The target was HPr from Mycoplasmatota, a small phosphocarrier protein of the bacterial sugar phosphotransferase system. The site spanned a helical, largely hydrophobic surface and neighboring loops, one of them acidic. The binder was a 122-residue nanobody, numbered sequentially rather than by an antibody scheme.

Target sequence: MKQHRFVISSKEGLHARPAAKLSQLASTYQDRIDIIYEDCQMTLKSIIGVMSLGIPEGAEFYIQVEGRNEDEMISRVQNLLLEEGLIE

Starting nanobody: QVQLQESGGGLVQPGGSLTLSCAASGYTLKDHVVGWFRQAPGKENEGVAAIIDGVGFTTYADSVKGRFTISRDNAKDTVYLRMNSLKPEDTAIYYCASVDLSRPGRRRKIYWGQGTQVTVSS

Structure prediction before any mutation:
Amino acid sequence: MKQHRFVISSKEGLHARPAAKLSQLASTYQDRIDIIYEDCQMTLKSIIGVMSLGIPEGAEFYIQVEGRNEDEMISRVQNLLLEEGLIE
Amino acid sequence: QVQLQESGGGLVQPGGSLTLSCAASGYTLKDHVVGWFRQAPGKENEGVAAIIDGVGFTTYADSVKGRFTISRDNAKDTVYLRMNSLKPEDTAIYYCASVDLSRPGRRRKIYWGQGTQVTVSS
């Protein structure tokens, strides 16, 4: 199990377009991948669930991966967040 | 009262096609993200496809990519899931869900439909 902390730097927060790309990336992973925000932990594979969190600018959240190639999957998530301008 | 209603489910043979509809009443789907989910007996709920208003972005589960197409008709407040090349493993109750993106807030309400059964069997 690997867990990685991220902080949103985008003024729009974790908004719809990058959230959809993130959920799409998560759906390619055969094992468990979750997003953790405040008191909530849910699958990263669900765009509906992710958008319901309403993660704003400056908020911290975690991505937790349990399965095969955990470090690679964390790196792919990080690269996507950087490419979409959500983190610095 | 705010409701989502699915329709278009049924029994179909392998290789067949169905189109599911998700219609909103009591609210508009403008500025919503809308998704389709399915649950087969004894299995967890699985996200199938989603569409995001205003950005024209769509996503699909790998298991349905190339076979299913999600689309939206904002004039009718309806989202469609066109399902082609259906397989027995596509058998499930299909639910639509939406999240309103127009209001600020930390948490957003998820609106769920009641589900429509799709059965793929010879």
């Amino acid at each position: 199990m690997k867990q990685h902390r991220f902080v949103i730097s985008s003024k729009e927060g974790l908004h719809a377009r990058p959230a959809a790309k993130l959920s799409q990336l998560a759906s390619t992973y055969q094992d468990r991948i979750d997003i953790i925000y405040e008191d909530c932990q849910m699958t990263l594979k669900s765009i509906i669930g992710v958008m319901s969190l309403g993660i704003p600018e400056g908020a911290e959240f975690y991505i937790q991966v349990e399965g095969r190639n955990e470090d690679e999957m964390i790196s792919r998530v990080q690269n996507l967040l950087l490419e979409e301008g959500l983190i610095e | 009262q705010v409701q989502l209603q699915e329709s278009g489910g049924g029994l179909v043979q392998p290789g067949g096609s169905l189109t599911l509809s998700c219609a909103a009443s009591g609210y508009t789907l403008k500025d919503h993200v809308v998704g389709w989910f399915r649950q087969a007996p004894g299995k967890e709920n699985e996200g199938v496809a989603a569409i995001i208003d205003g950005v024209g972005f769509t996503t699909y589960a790998d298991s349905v990519k190339g076979r299913f197409t999600i689309s939206r008709d904002n004039a009718k407040d309806t989202v469609y899931l066109r399902m082609n090349s259906l397989k027995p493993e596509d058998t499930a109750i299909y639910y639509c869900a939406s999240v309103d993106l127009s209001r600020p807030g930390r948490r957003r309400k998820i609106y769920w439909g009641q589900g429509t059964q799709v059965t793929v069997s010879s």

All structures and binding outcomes here were computed, not measured. Each step made substitutions in the baseline, the best nanobody up to that point.

The first step combined F57Y in CDR2 with S98L, R107S and I110Y in CDR3. F57 had rested on target A20, S98 grazed target I48, R107 paired with target E38 and D39, and I110 lay against target I48 and S52. The predicted consequence was much weaker binding. No reliable pose emerged, so blame could not be assigned.

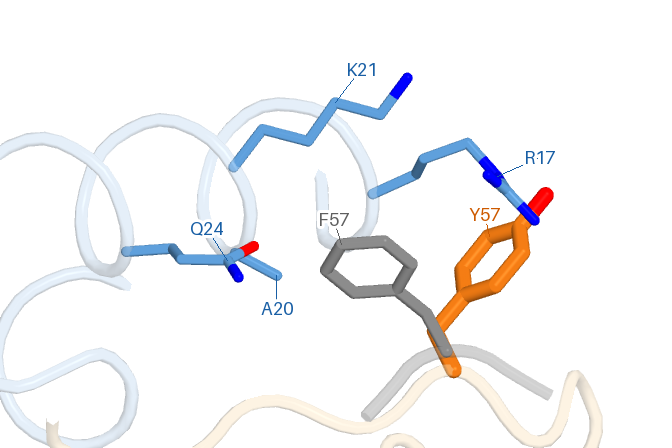
F57Y overlaid on the earlier pose near target A20 and Q24, with the old side chain gray, the new one orange and target residues blue. Here and below, any dashes link polar atoms that lie close in one sampled model; the text goes by what most predictions agree on, which may be fewer bonds.

Next came R108L. This CDR3 arginine had hydrogen-bonded to the backbone of target M51 and lain against S52. The binder was predicted to bind less tightly. Leucine kept the contact and backbone hydrogen bond with target S52, but the M51 bond disappeared, as did binder V33's contact with M51. The position may prefer a side chain that can donate hydrogen bonds.

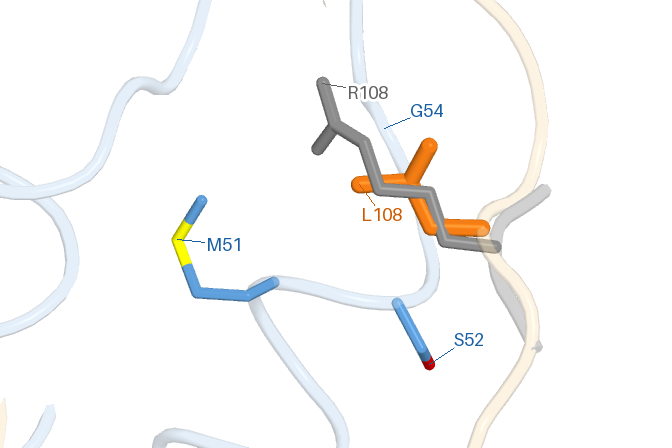
R108L beside target M51, S52 and G54.

G35R, L101W, G105S and R106D followed. The glycines had brushed target I48 and G54 respectively, L101 touched target M51, and R106 formed a salt bridge with target E38. The target was expected to be bound far worse, and the placement was uncertain. Added bulk or a new negative charge near E38 could have been responsible.

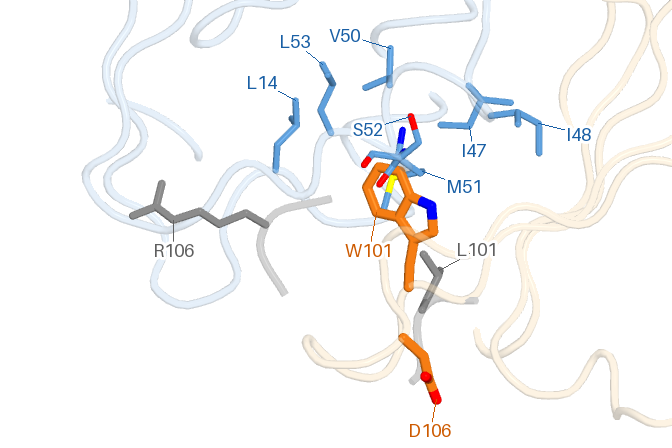
L101W and R106D overlaid on the earlier pose near target I48, M51 and L53.

F57L, T59S, R108E and I110L altered both edges of the contact, where F57 and, faintly, T59 met target A20, while R108 and I110 met target S52. Predicted binding weakened greatly. Without a dependable pose, the charge reversal could not be separated from the milder substitutions.

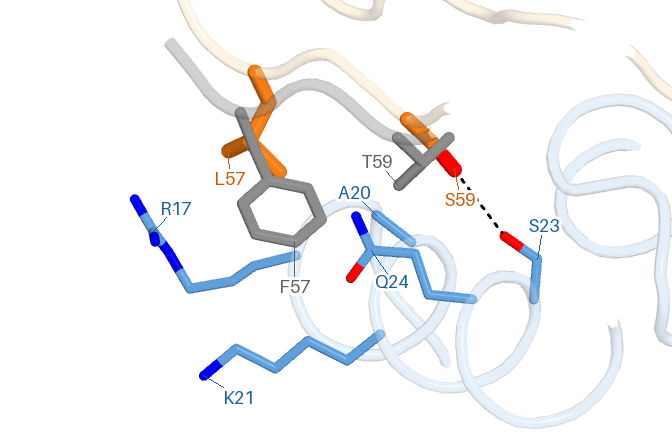
F57L and T59S near target A20, K21 and Q24.

The next step made I52S, S98R, R106P and R107M. I52 had touched target A16, S98 skimmed target I48, and both arginines paired with the acidic loop. The modelled binder held less tightly. Serine hardly reached A16 and R98 found no stable partner. P106 and M107 both met target Y37, with methionine also reaching C40 and L53, but these contacts apparently could not make up for the lost salt bridges and packing.

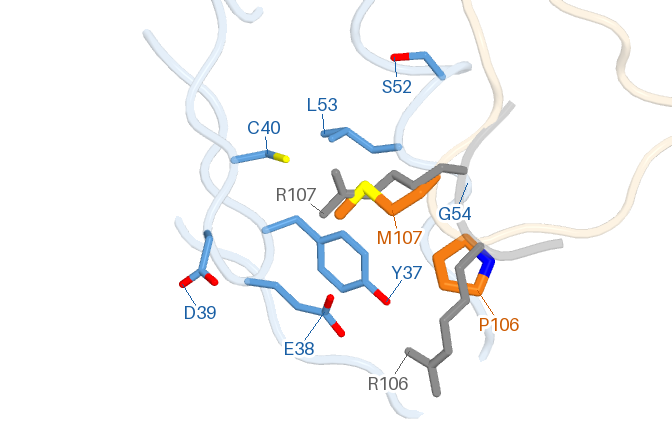
R107M and R106P near target Y37, E38, C40 and L53.

R106T and R108L replaced the arginines that had bonded to target E38 and M51. The target was predicted to be bound worse. T106 merely rested on target G54, L108 stayed on target S52, and binder R107 traded its packing against L53 for backbone hydrogen bonds. Since R108L had been unfavorable alone, threonine's share was unclear.

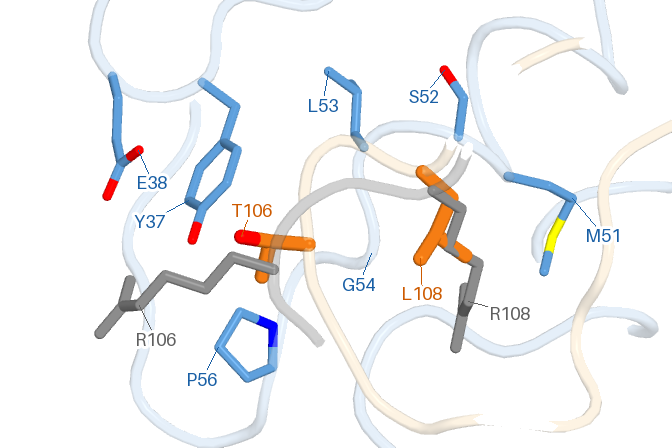
R106T and R108L near target E38, M51, S52 and G54.

R108N and I110G shortened two side chains that had lain against target S52, with I110 also covering I48. The computed consequence was a large loss of binding, with no trustworthy pose. Glycine may have uncovered the hydrophobic surface and loosened CDR3.

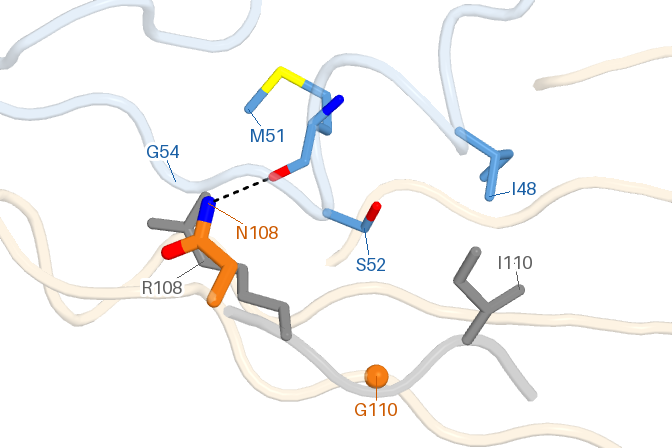
R108N and I110G near target I48, M51 and S52.

Then came V33F and I52R. V33, in CDR1, had nestled against target I47, I48 and M51, and I52 against target A16. The binder was expected to bind far less tightly and could not be placed with confidence. Phenylalanine may have crowded the center, or arginine may have suited its nonpolar surroundings poorly.

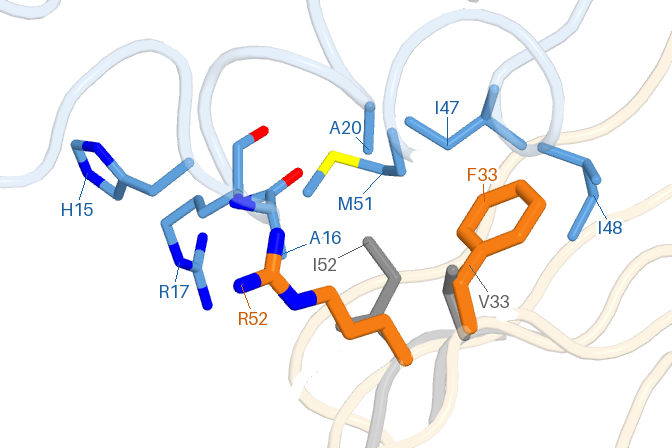
V33F and I52R overlaid on the earlier pose near target A16, I47, I48 and M51.

R107K and I110S changed the partner of target E38, D39 and L53 and the residue covering target I48. The target was bound worse in the prediction. Lysine kept only the D39 salt bridge, and serine made no lasting contact. Arginine's broader charged group and isoleucine's hydrophobic bulk may both have mattered.

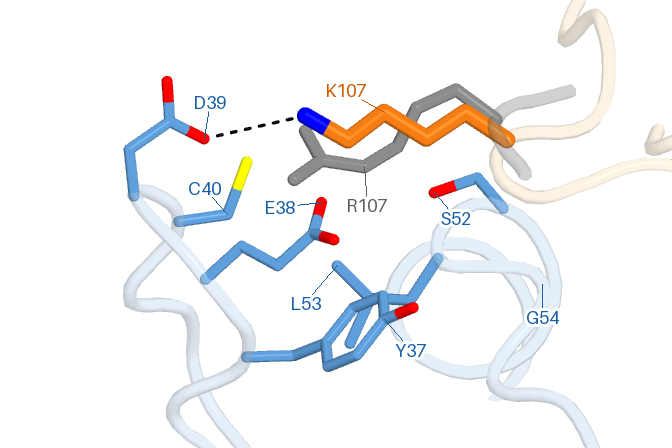
R107K near target E38, D39 and L53.

D31N, T58I, L101V and R108N came next. D31 and T58 had no regular target contacts, whereas L101 and R108 both engaged target M51. Predicted binding was roughly preserved, and the baseline stayed. V101 still touched M51, N108 kept just the backbone bond to target S52, and binder G105 gained one to target G54. The arginine's bond to M51 therefore seemed dispensable in this combination.

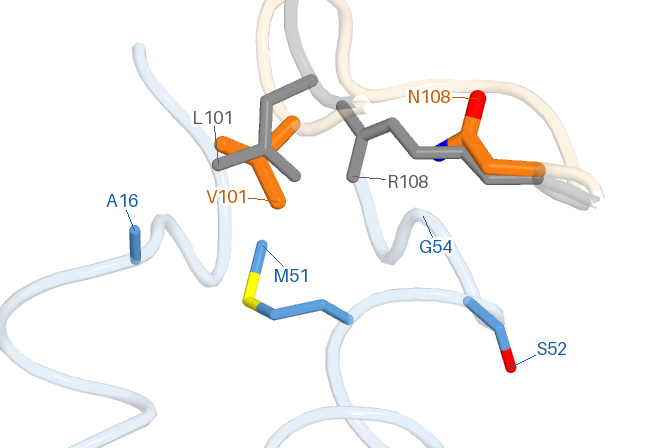
R108N and L101V near target A16, M51 and S52.

V55I lengthened a CDR2 side chain that had only grazed target R17. The binder was predicted to bind more tightly, and this became the baseline. I55 settled against R17, while binder I52 shifted from target A16 to I47. The extra carbon probably helped fill a gap beside the arginine's nonpolar stem.

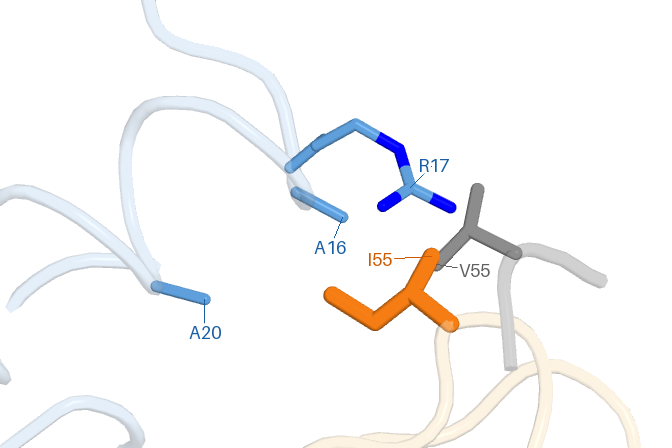
V55I near target A16, R17 and A20.

V33A and L101V trimmed two residues that had touched target M51, with V33 also meeting I47 and I48. The target was expected to be bound better, and both were carried forward. A33 only brushed I48, V101 stayed on M51, and binder V99 gained contact with I48, although R108 lost its bond to M51. Smaller side chains may have eased the fit, but neither was tested alone.

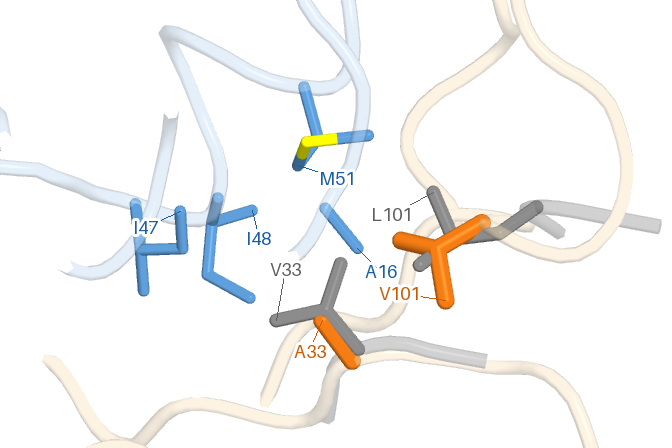
V33A and L101V near target I47, I48 and M51.

R107D and I110T followed, at the positions facing target E38 and D39 and target I48 and S52. The predicted consequence was sharply weakened binding, with no credible pose. Aspartate would be expected to repel the acidic loop, and threonine offered less hydrophobic cover.

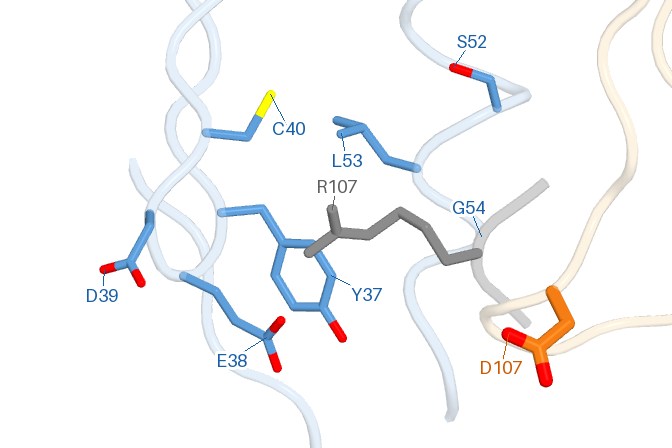
R107D near target E38, D39 and L53.

R107F changed only the arginine that had bridged target E38 and D39 and leaned on L53. The binder was predicted to bind far less tightly. The ring lay against target Y37, E38 and L53, new backbone hydrogen bonds formed, and binder R106 picked up a salt bridge to E38, though other contacts slipped. Even this much packing apparently could not replace a positive charge at 107.

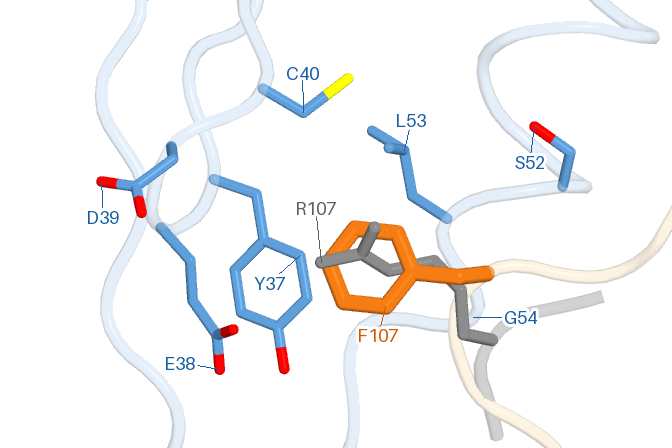
R107F near target Y37, E38, D39 and L53.

The next step joined A50N, G54S and T59A in CDR2 with R108K. Binder A50 had skimmed target I47, binder G54 and T59 had no persistent contacts, and R108 lay on target S52. The target was bound better in the prediction, so all four entered the baseline. N50 made fuller contact with I47, K108 kept arginine's contacts, and S54 and A59 remained unengaged. The added packing was a plausible cause, though it was not isolated.

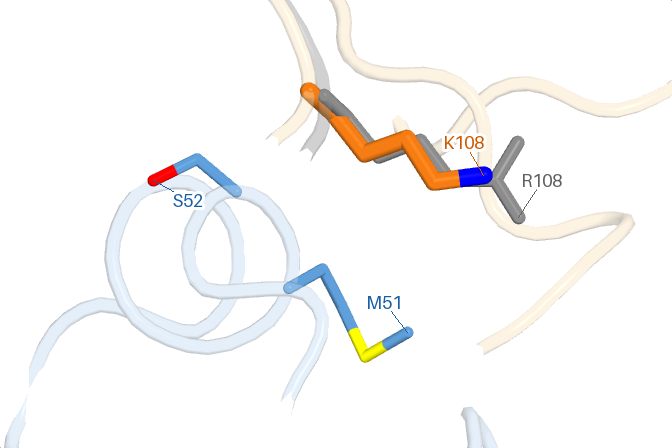
R108K beside target M51 and S52.

A33P, G35A, I52E and G105N were then tried. A33 and G35 had lightly touched target I48, I52 rested on target I47, and G105 shared a backbone hydrogen bond with target G54. Computed binding fell steeply, leaving no reliable pose. A charge beside I47 or altered backbone preferences could have explained it.

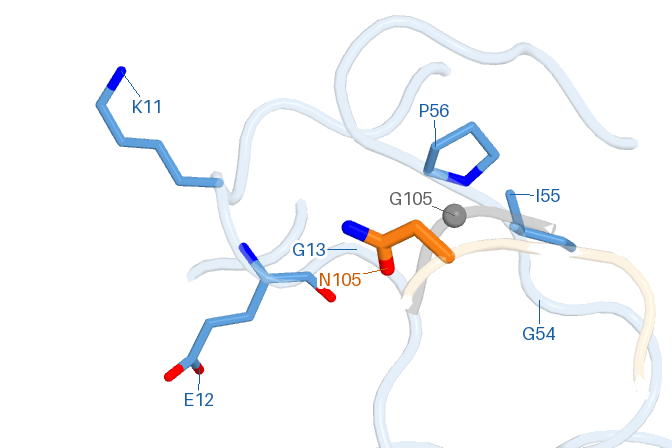
G105N near target E12, G54 and P56.

R107Q and K108R replaced the acidic loop's partner and restored arginine beside target S52. The binder was expected to bind less tightly, and the baseline stood. Q107 lost the salt bridges and only brushed the target, R108 kept just its backbone bond, and binder G105 lost its bond to target G54. The missing charge at 107 was the likelier cause.

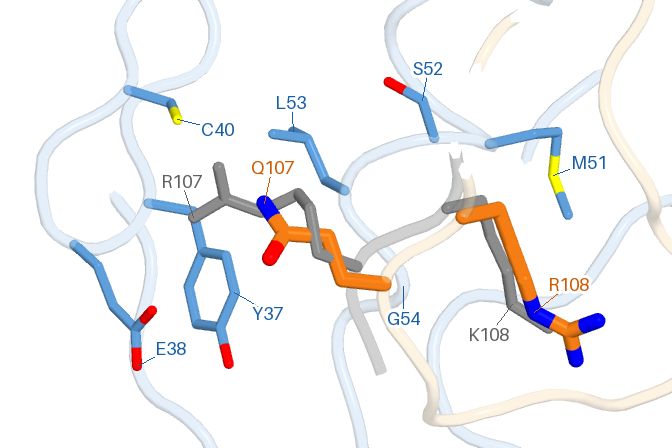
R107Q and K108R near target E38, S52, L53 and G54.

The best design carried V33A, A50N, G54S, V55I, T59A, L101V and R108K. It was predicted to bind far better than the starting nanobody, with a confidently modelled interface.

Final nanobody: QVQLQESGGGLVQPGGSLTLSCAASGYTLKDHAVGWFRQAPGKENEGVANIIDSIGFTAYADSVKGRFTISRDNAKDTVYLRMNSLKPEDTAIYYCASVDVSRPGRRKKIYWGQGTQVTVSS

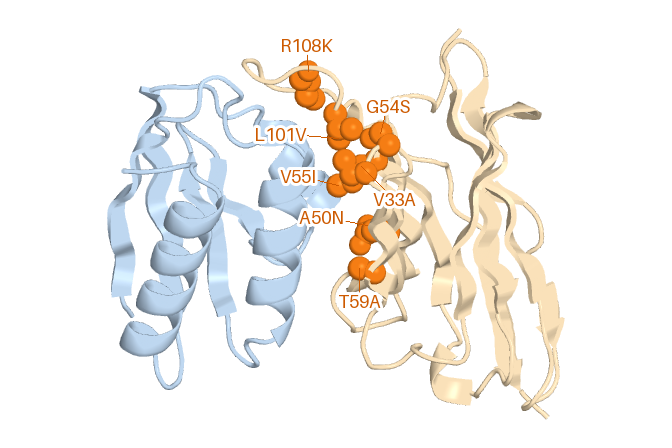
The final complex, with the target pale blue, the binder pale orange and side chains differing from the start as orange spheres.

The predictions favored a close-fitting hydrophobic center. Binder F37, V99, V101 and I110 covered target I48, M51 and S52, with room for a small alanine at 33. In CDR2, N50 and I52 met target I47, I55 reached target A16 and R17, and F57 lay on target A20 and Q24. Along CDR3, the backbones of binder 105, 106 and 108 hydrogen-bonded to target G54 and S52, and position 108 accommodated lysine, arginine or, in one combination, asparagine.

The clearest predicted preference was for arginine at binder 107, facing target E38 and D39, since every design that replaced it fared worse. The predictions also argued against leucine at 108 and, less directly because those substitutions came in groups, against bulk at 33 or 101, charge at 52, and replacing R106 or I110.